Designing a minibinder for a fungal ricin B lectin domain

Our target is a ricin B lectin domain-containing protein from the Agaricales, the order of many familiar mushrooms. The sequence may cover just one domain.

Target sequence: MSQPQEGQKDKIVNAKTGTVLDVSGVDNQTISGYTDHGGDNQKFRLEKNDEGRWLFRVSHTDHYVGVNGFTGDGTPLVAVEEPFGWDMYPDDEDGSVYRIYVPGAPAPLNWDLSDHGSATPGTIVTLWGKWEGRHQCWRFVEA

The site spans strands and loops, offering hydrophobic surfaces at Phe70, Pro76, Val78, Ile124 and Trp128, with polar residues such as Asp73, Asp112 and His116 among them. Against it we set a three-helix binder of 68 residues.

Starting binder: DEFFELLREFYELAKGLDPKEVQEIFSEYMREARKKAEEEGMSFKEAVAEYYEKYAEELRRMKERKQQ

This is the structural model for those sequences.
């Protein structure tokens, strides 16, 4: 059983599909669910910022998981150069998996593997309003 | 790729408009795309592309009204 810990290097695994969070090695920006191939572009160092929010730093570029533009349903996750802080909590129904939220949003807005959680490599991850789908839940596995 | 290229085009069309209004249109667009993907068994990306012109035209009309 893996739990997210500050300083730990993890794969971030979708609870529905078993695919992993992946930053494209081609453009170093596109984030999707992808088949685990063990590359550094699928490994993330967990950090905390001064406000106690989580940062996810991808190992191949040392960029961070973040967003460009405004935050709302459908906004894609992308790798960004500047740290972007996230609120992370265990899922209310399954404490072994986690939901990752935009801080300070007026309604809960969290990571969502699109297409209701497709295992197809390249399925984008976006922000979306929280609901009960396991495709919005993530498992942290020590890499 | 195509999804991110469409988003770039969307944001280019939205330049100069009120960010709150643009955010509302984007959210409506994304929700319709998700609904269409479910109803017709297409991917979210495919539905985003299919609905693009509808929401691009809405942005163009907003831009024209602000310039009057």
């Amino acid at each position: 059983m893996s739990q997210p810990q500050e300083g730990q290097k993890d794969k971030i695994v979708n609870a529905k599909t078993g695919t992993v969070l992946d930053v494209s090695g081609v453009d170093n920006q596109t984030i999707s669910g992808y088949t685990d191939h063990g590359g550094d572009n699928q490994k993330f160092r967990l950090e905390k910022n001064d406000e106690g929010r989580w940062l996810f730093r991808v190992s191949h570029t040392d960029h961070y998981v973040g967003v460009n533009g405004f935050t709302g349903d459908g906004t894609p996750l992308v790798a960004v150069e500047e740290p972007f802080g996230w609120d992370m909590y265990p899922d209310d129904e399954d404490g072994s998996v986690y939901r990752i939220y935009v801080p300070g949003a007026p309604a809960p807005l969290n990571w969502d593997l699109s297409d209701h959680g497709s295992a197809t490599p390249g399925t984008i991850v976006t922000l979306w309003g929280k609901w009960e789908g396991r495709h919005q839940c993530w498992r942290f596995v020590e890499a | 790729d195509e999804f991110f290229e469409l988003l770039r085009e969307f944001y280019e069309l939205a330049k100069g408009l009120d960010p709150k209004e643009v955010q509302e249109i984007f959210s409506e667009y994304m929700r319709e795309a998700r609904k269409k993907a479910e109803e017709e068994g297409m991917s979210f990306k495919e539905a985003v592309a299919e609905y693009y012109e509808k929401y691009a035209e809405e942005l163009r009309r907003m831009k024209e009204r602000k310039q009057q």

Every structure and binding outcome here is a computer prediction, and none has been measured. Each mutant is made from, and compared with, the best binder so far, our working design. Mutations always refer to the binder.

1. We begin with Asp1Ser, Tyr11Gln and Phe26Met, and predicted affinity decreases. Phe26 in helix 2 lies across the target's Phe70, Gly74 and Thr75, while methionine reaches only Phe70. Gln11 merely grazes that ring, the binder's Val22 leaves it, and Ser1 makes no lasting contact. Losing aromatic cover here is the likely cost.

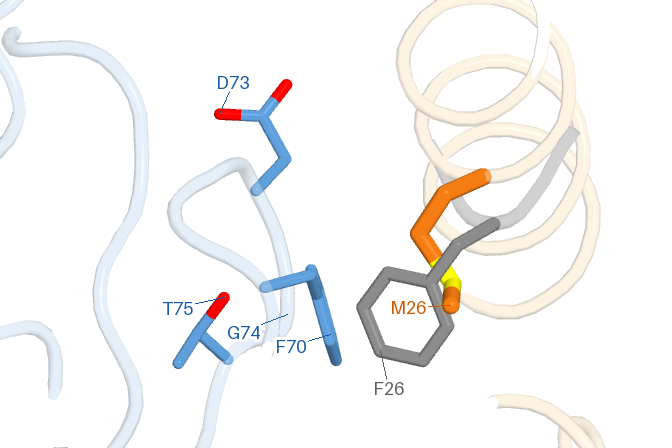
Phe26Met beside the target's Phe70, Gly74 and Thr75, with old side chains gray, new ones orange and target residues blue. Only one of the repeated predictions is pictured each time, with dashes for its possible hydrogen bonds; the text counts only contacts that most of the models share.

2. For modelled binding, Val22Glu, Arg34Ser and Met42Phe are strongly detrimental. Arg34 in helix 2 forms a salt bridge with the target's Asp112 and rests on Trp128. Serine keeps only the tryptophan contact, and the binder's Glu38 loses the target's His116. Positions 22 and 42 keep their contacts, so suspicion falls on the missing arginine.

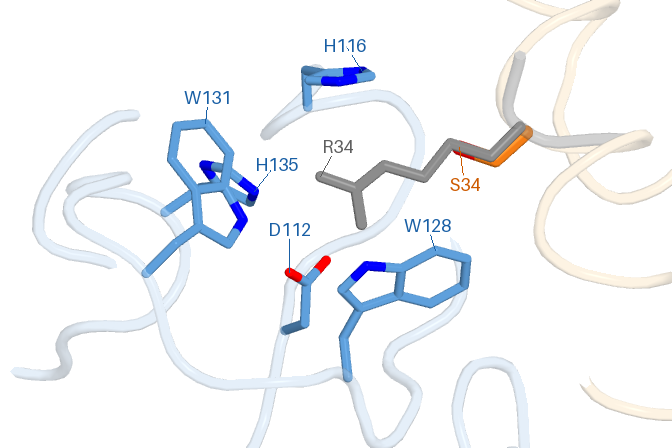
Arg34Ser near the target's Asp112, His116 and Trp128.

3. Arg34Thr, Ser43Asn and Phe44Leu are predicted to reduce affinity sharply. No reliable pose emerges, so we can only reason from what is removed. Besides the arginine, we lose the ring of Phe44 in helix 3, which sits against the target's Ile124 and Trp128. Leucine may be too small to replace it.

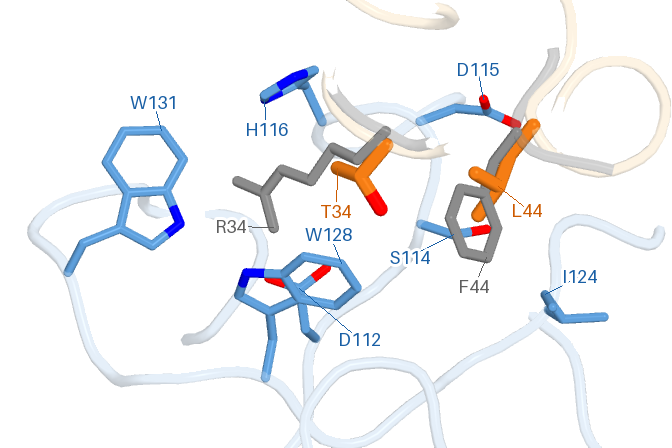
Arg34Thr and Phe44Leu, overlaid on the earlier pose, near the target's Asp112, Ile124 and Trp128.

4. Phe4Leu, Gln23Asn and Lys45Leu are worth a look: they impair predicted binding. In helix 1, Leu4 keeps the target's Pro76 and Val78 but trades Thr30 for Gln29. The shorter Asn23 stays on the target's Phe70 and gives up a hydrogen bond to the Thr71 backbone. Leu45 still meets the target's Ile124. These modest shifts identify no single cause.

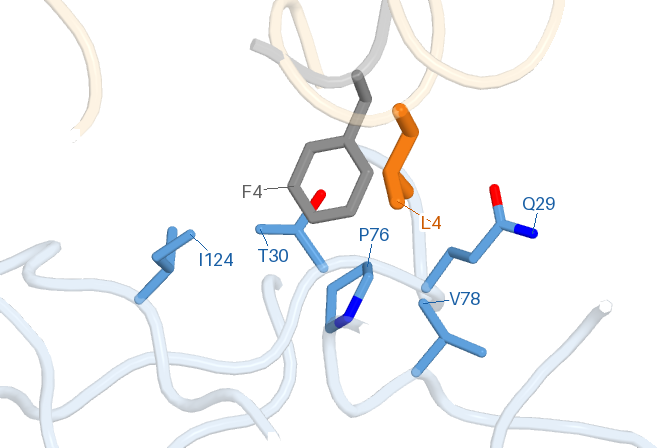
Phe4Leu among the target's Gln29, Thr30, Pro76 and Val78.

5. After Leu7Trp, Arg34Ile and Phe44Arg, computed binding is much weaker. The binder cannot be placed with confidence. Tryptophan may crowd the target's Pro76, where Leu7 rests; isoleucine cannot form the salt bridge; and Arg44 brings charge to a hydrophobic spot. Any of these could be responsible.

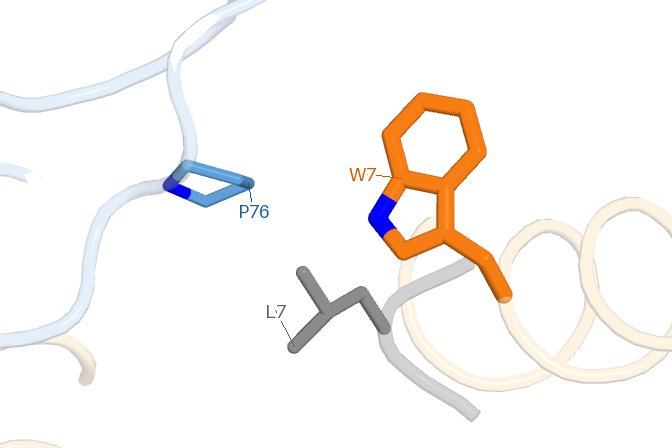
Leu7Trp, overlaid on the earlier pose, beside the target's Pro76.

6. With Gln23Asp, Phe26Glu and Glu38Lys, we predict that the binder engages far less readily. Its position is uncertain. Acids now replace side chains that covered the target's Phe70, close to the already negative Asp73, and the hydrogen-bonding partner of its His116 reverses charge. Burial of charge and repulsion are both plausible penalties.

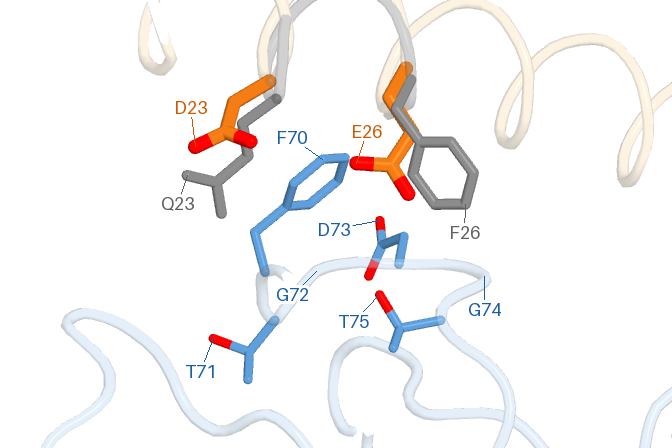
Phe26Glu and Gln23Asp, overlaid on the earlier pose, near the target's Phe70, Thr71 and Asp73.

7. Next come Phe3Gln, Glu38Asn and Met42Asn, and predicted affinity falls steeply. We get no trustworthy complex. Phe3 in helix 1 spans the target's Pro76 and Ile124, a nonpolar surface that probably suits glutamine poorly, and Asn38 may be too short to reach the target's His116.

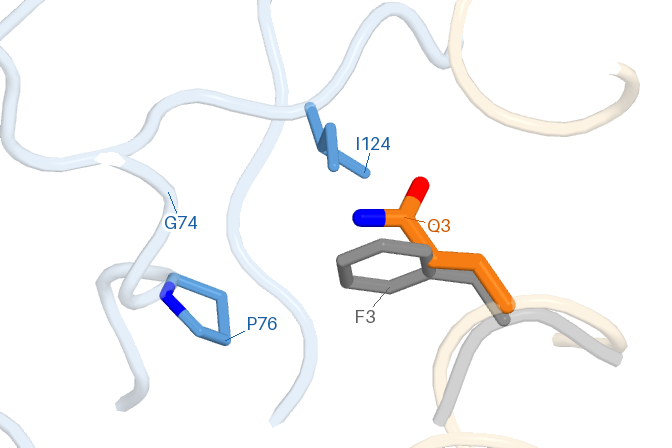
Phe3Gln, overlaid on the earlier pose, near the target's Pro76 and Ile124.

8. As far as predicted binding goes, Phe4His, Phe26Leu and Glu38Trp are detrimental. His4 loses the target's Val78, Leu26 only brushes its Phe70, and Trp38 touches its His116 without the hydrogen bond. The binder's Lys45 gains a bond to the target's Gly122 backbone, apparently too little to compensate.

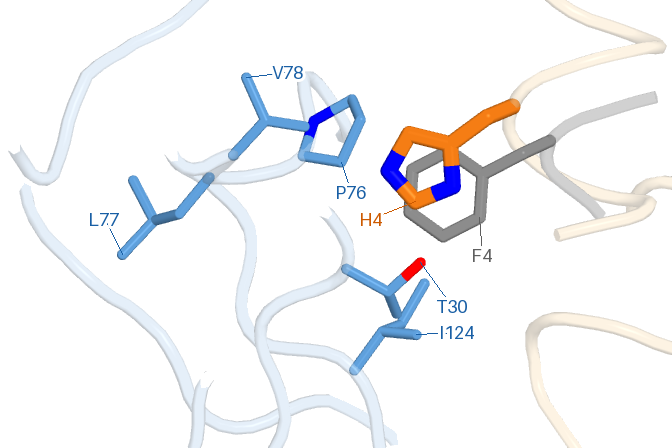
Phe4His near the target's Thr30, Pro76 and Val78.

9. Phe4Asn, Arg34Glu and Lys45Met are expected to lower affinity greatly. The pose is unresolved. Glu34 would face the target's Asp112 with like charge, and the small, polar Asn4 seems ill suited to the target's Pro76 and Val78.

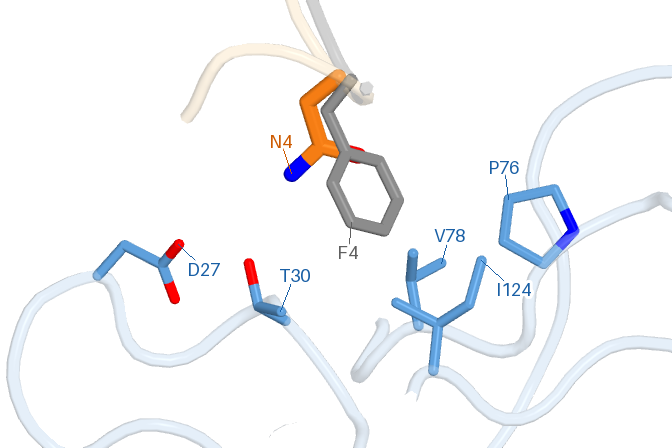
Phe4Asn, overlaid on the earlier pose, near the target's Thr30, Pro76 and Val78.

10. Phe4His, Met30Leu and Phe44Val deserve a look, since they badly impair modelled binding. No dependable arrangement appears. Met30 in helix 2 stretches across the target's Asp73, Gly74 and Trp128, with Phe44 against that same tryptophan. Shorter, branched replacements may leave it poorly covered.

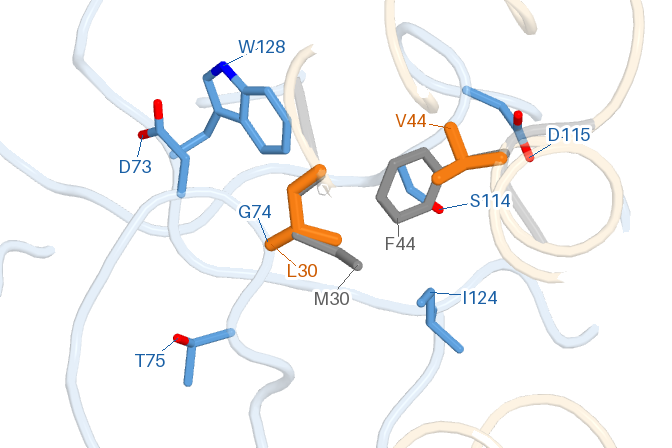
Phe44Val and Met30Leu, overlaid on the earlier pose, near the target's Gly74, Ile124 and Trp128.

11. Predicted binding after Asp1Ser, Phe4Leu and Leu6Tyr is stronger. Where Asp1 had no stable partner, serine hydrogen-bonds to the target's Thr30 and, through its backbone, to Asp27. Leu4 adds the target's Gln29 while keeping Thr30, Pro76 and Val78. Tyr6 makes no steady contact, and the binder's Lys45 picks up the target's Gly122 backbone. Removing a negative charge near Asp27 may help, but Ser1 and Leu4 have each appeared in a losing mutant, so the credit goes to the combination. This becomes the working design.

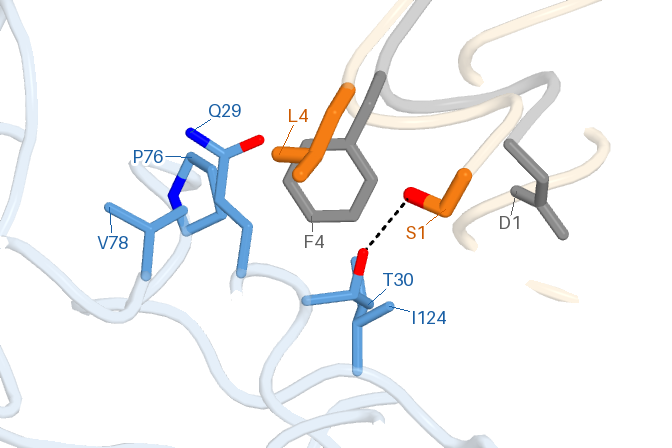
Phe4Leu and Asp1Ser near the target's Gln29, Thr30, Pro76 and Val78.

12. Given Ser1Tyr, Phe26Val and Ser43Glu, the binder is predicted to attach much less readily. We cannot trust its placement. Tyrosine may not fit where serine bonded, valine offers far less surface to the target's Phe70, and Glu43 puts an acid near its Asp115.

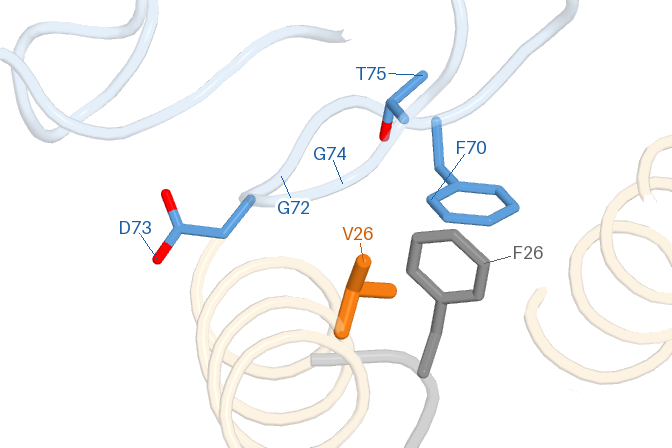
Phe26Val near the target's Phe70, Gly74 and Thr75.

13. We try Phe3Leu, Arg8Lys and Arg34Lys, and computed affinity drops heavily. Conservative as these look, no convincing pose remains. In the current working design Arg34 rests on the target's Trp128 without the salt bridge, so its flat guanidinium group may matter beyond its charge. Losing the Phe3 ring could equally explain the result.

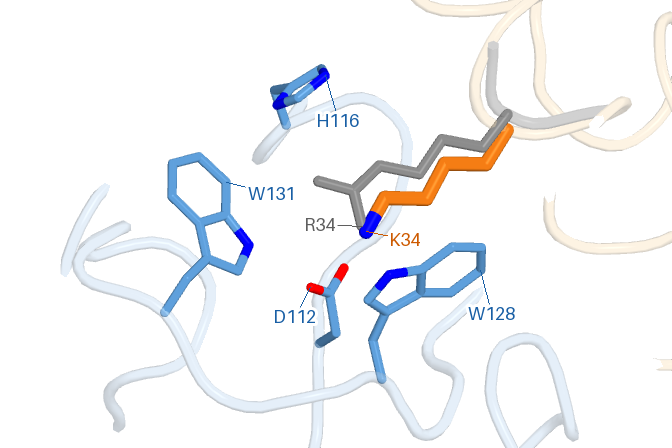
Arg34Lys, overlaid on the earlier pose, near the target's Asp112 and Trp128.

14. In the prediction, Arg8Lys, Met42Ile and Lys45Leu are roughly neutral. The binder does adopt a different pose. Position 8 goes from skimming the target's Gln29 to lying against Phe70, Ile42 loses a faint touch on its Asp115, and Leu45 gives up its Gly122 and Ile124. The shift makes individual effects hard to read, and we keep the working design.

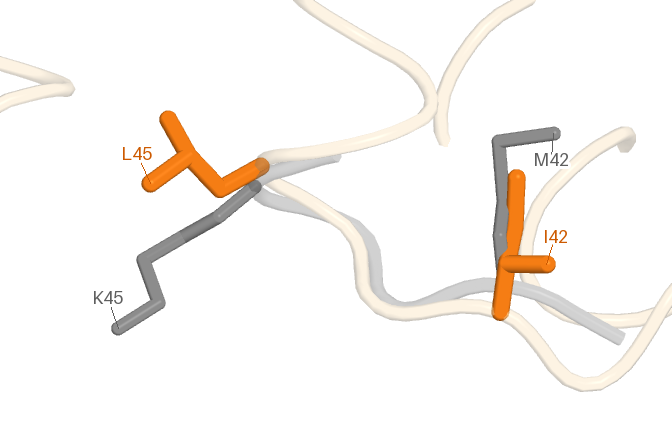
Lys45Leu and Met42Ile, with the old binder overlaid on the new pose and no target residue near enough to draw.

15. Gln23Asn, Ser27Val and Lys66Ala are predicted to enhance affinity. Ser27 in helix 2 had no steady contact, whereas valine settles against the target's Phe70. Asn23 stays on that ring, again without the Thr71 hydrogen bond, and Ala66 stays out of the interface. The binder's Arg31 gains the target's Trp128, while its Tyr11 and Val22 leave Phe70. The new hydrophobic contact is an attractive explanation, though no mutant tests Val27 alone. We carry all three mutations forward.

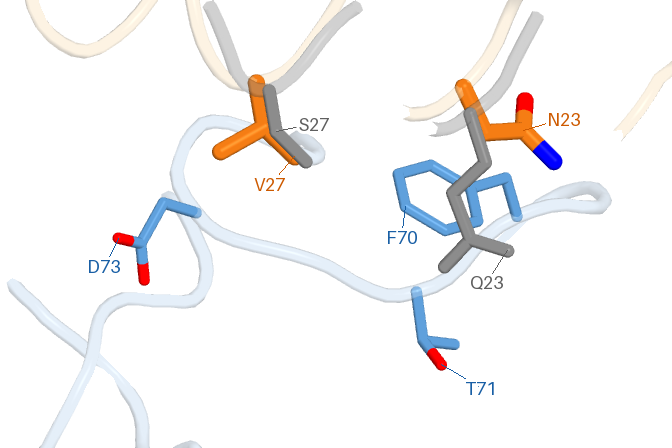
Gln23Asn and Ser27Val near the target's Phe70 and Thr71.

16. Phe26Met, Lys36Leu and Ser43Thr merit a look: they greatly impair predicted binding. Methionine again keeps the target's Phe70 but loses Gly74 and Thr75, while contacts at positions 36 and 43 are unchanged. The binder's Tyr11 returns to Phe70 and bonds to its backbone, without rescuing the mutant. The flat ring of Phe26 probably fits this loop better.

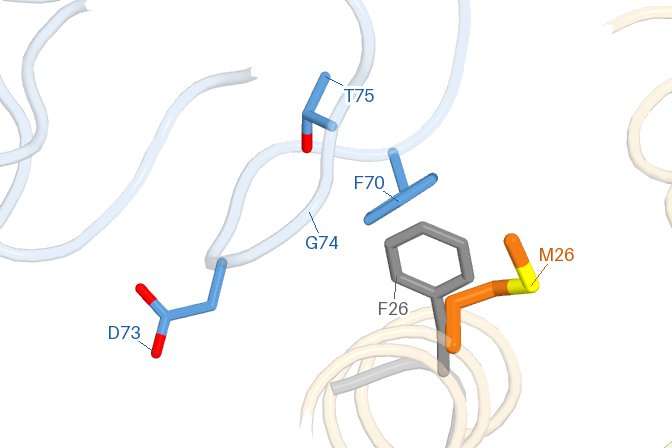
Phe26Met near the target's Phe70, Gly74 and Thr75.

The best design overall is mutant 15, which carries Asp1Ser, Phe4Leu, Leu6Tyr, Gln23Asn, Ser27Val and Lys66Ala. Its interface is confidently modelled, and it is predicted to bind better than the starting binder.

Final binder: SEFLEYLREFYELAKGLDPKEVNEIFVEYMREARKKAEEEGMSFKEAVAEYYEKYAEELRRMKERAQQ

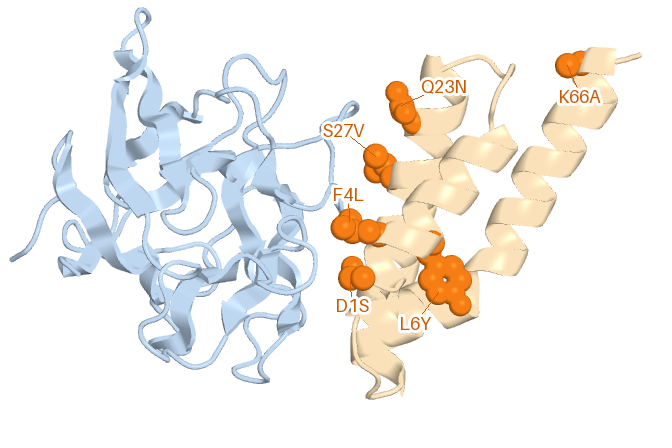
The whole final complex, with the target pale blue, the binder pale orange and side chains that differ from the start as orange spheres.

So what does this target want? The predictions favor a hydrophobic face with phenylalanines at binder positions 3, 26 and 44, covering the target's Pro76 and Ile124, its Phe70 loop, and its Ile124 and Trp128, respectively. Leucines at 4 and 7 join them on the target's Pro76, valine at 27 on Phe70, and methionine at 30 on Trp128.

Around that face, they favor the binder's Arg31 and Arg34, which pair with the target's Asp73 and Asp112 and both rest on Trp128, and Glu38 for its His116. At the edges, the binder's Ser1 sits by the target's Thr30, though its hydrogen bonds do not persist, and Lys45 bonds to the Gly122 backbone.

They disfavor replacing those phenylalanines, exchanging Arg34 even for lysine, and putting polar or charged groups on the hydrophobic patches. Since every mutant changes several residues, these preferences are inferences, best supported where different substitutions at one position point the same way.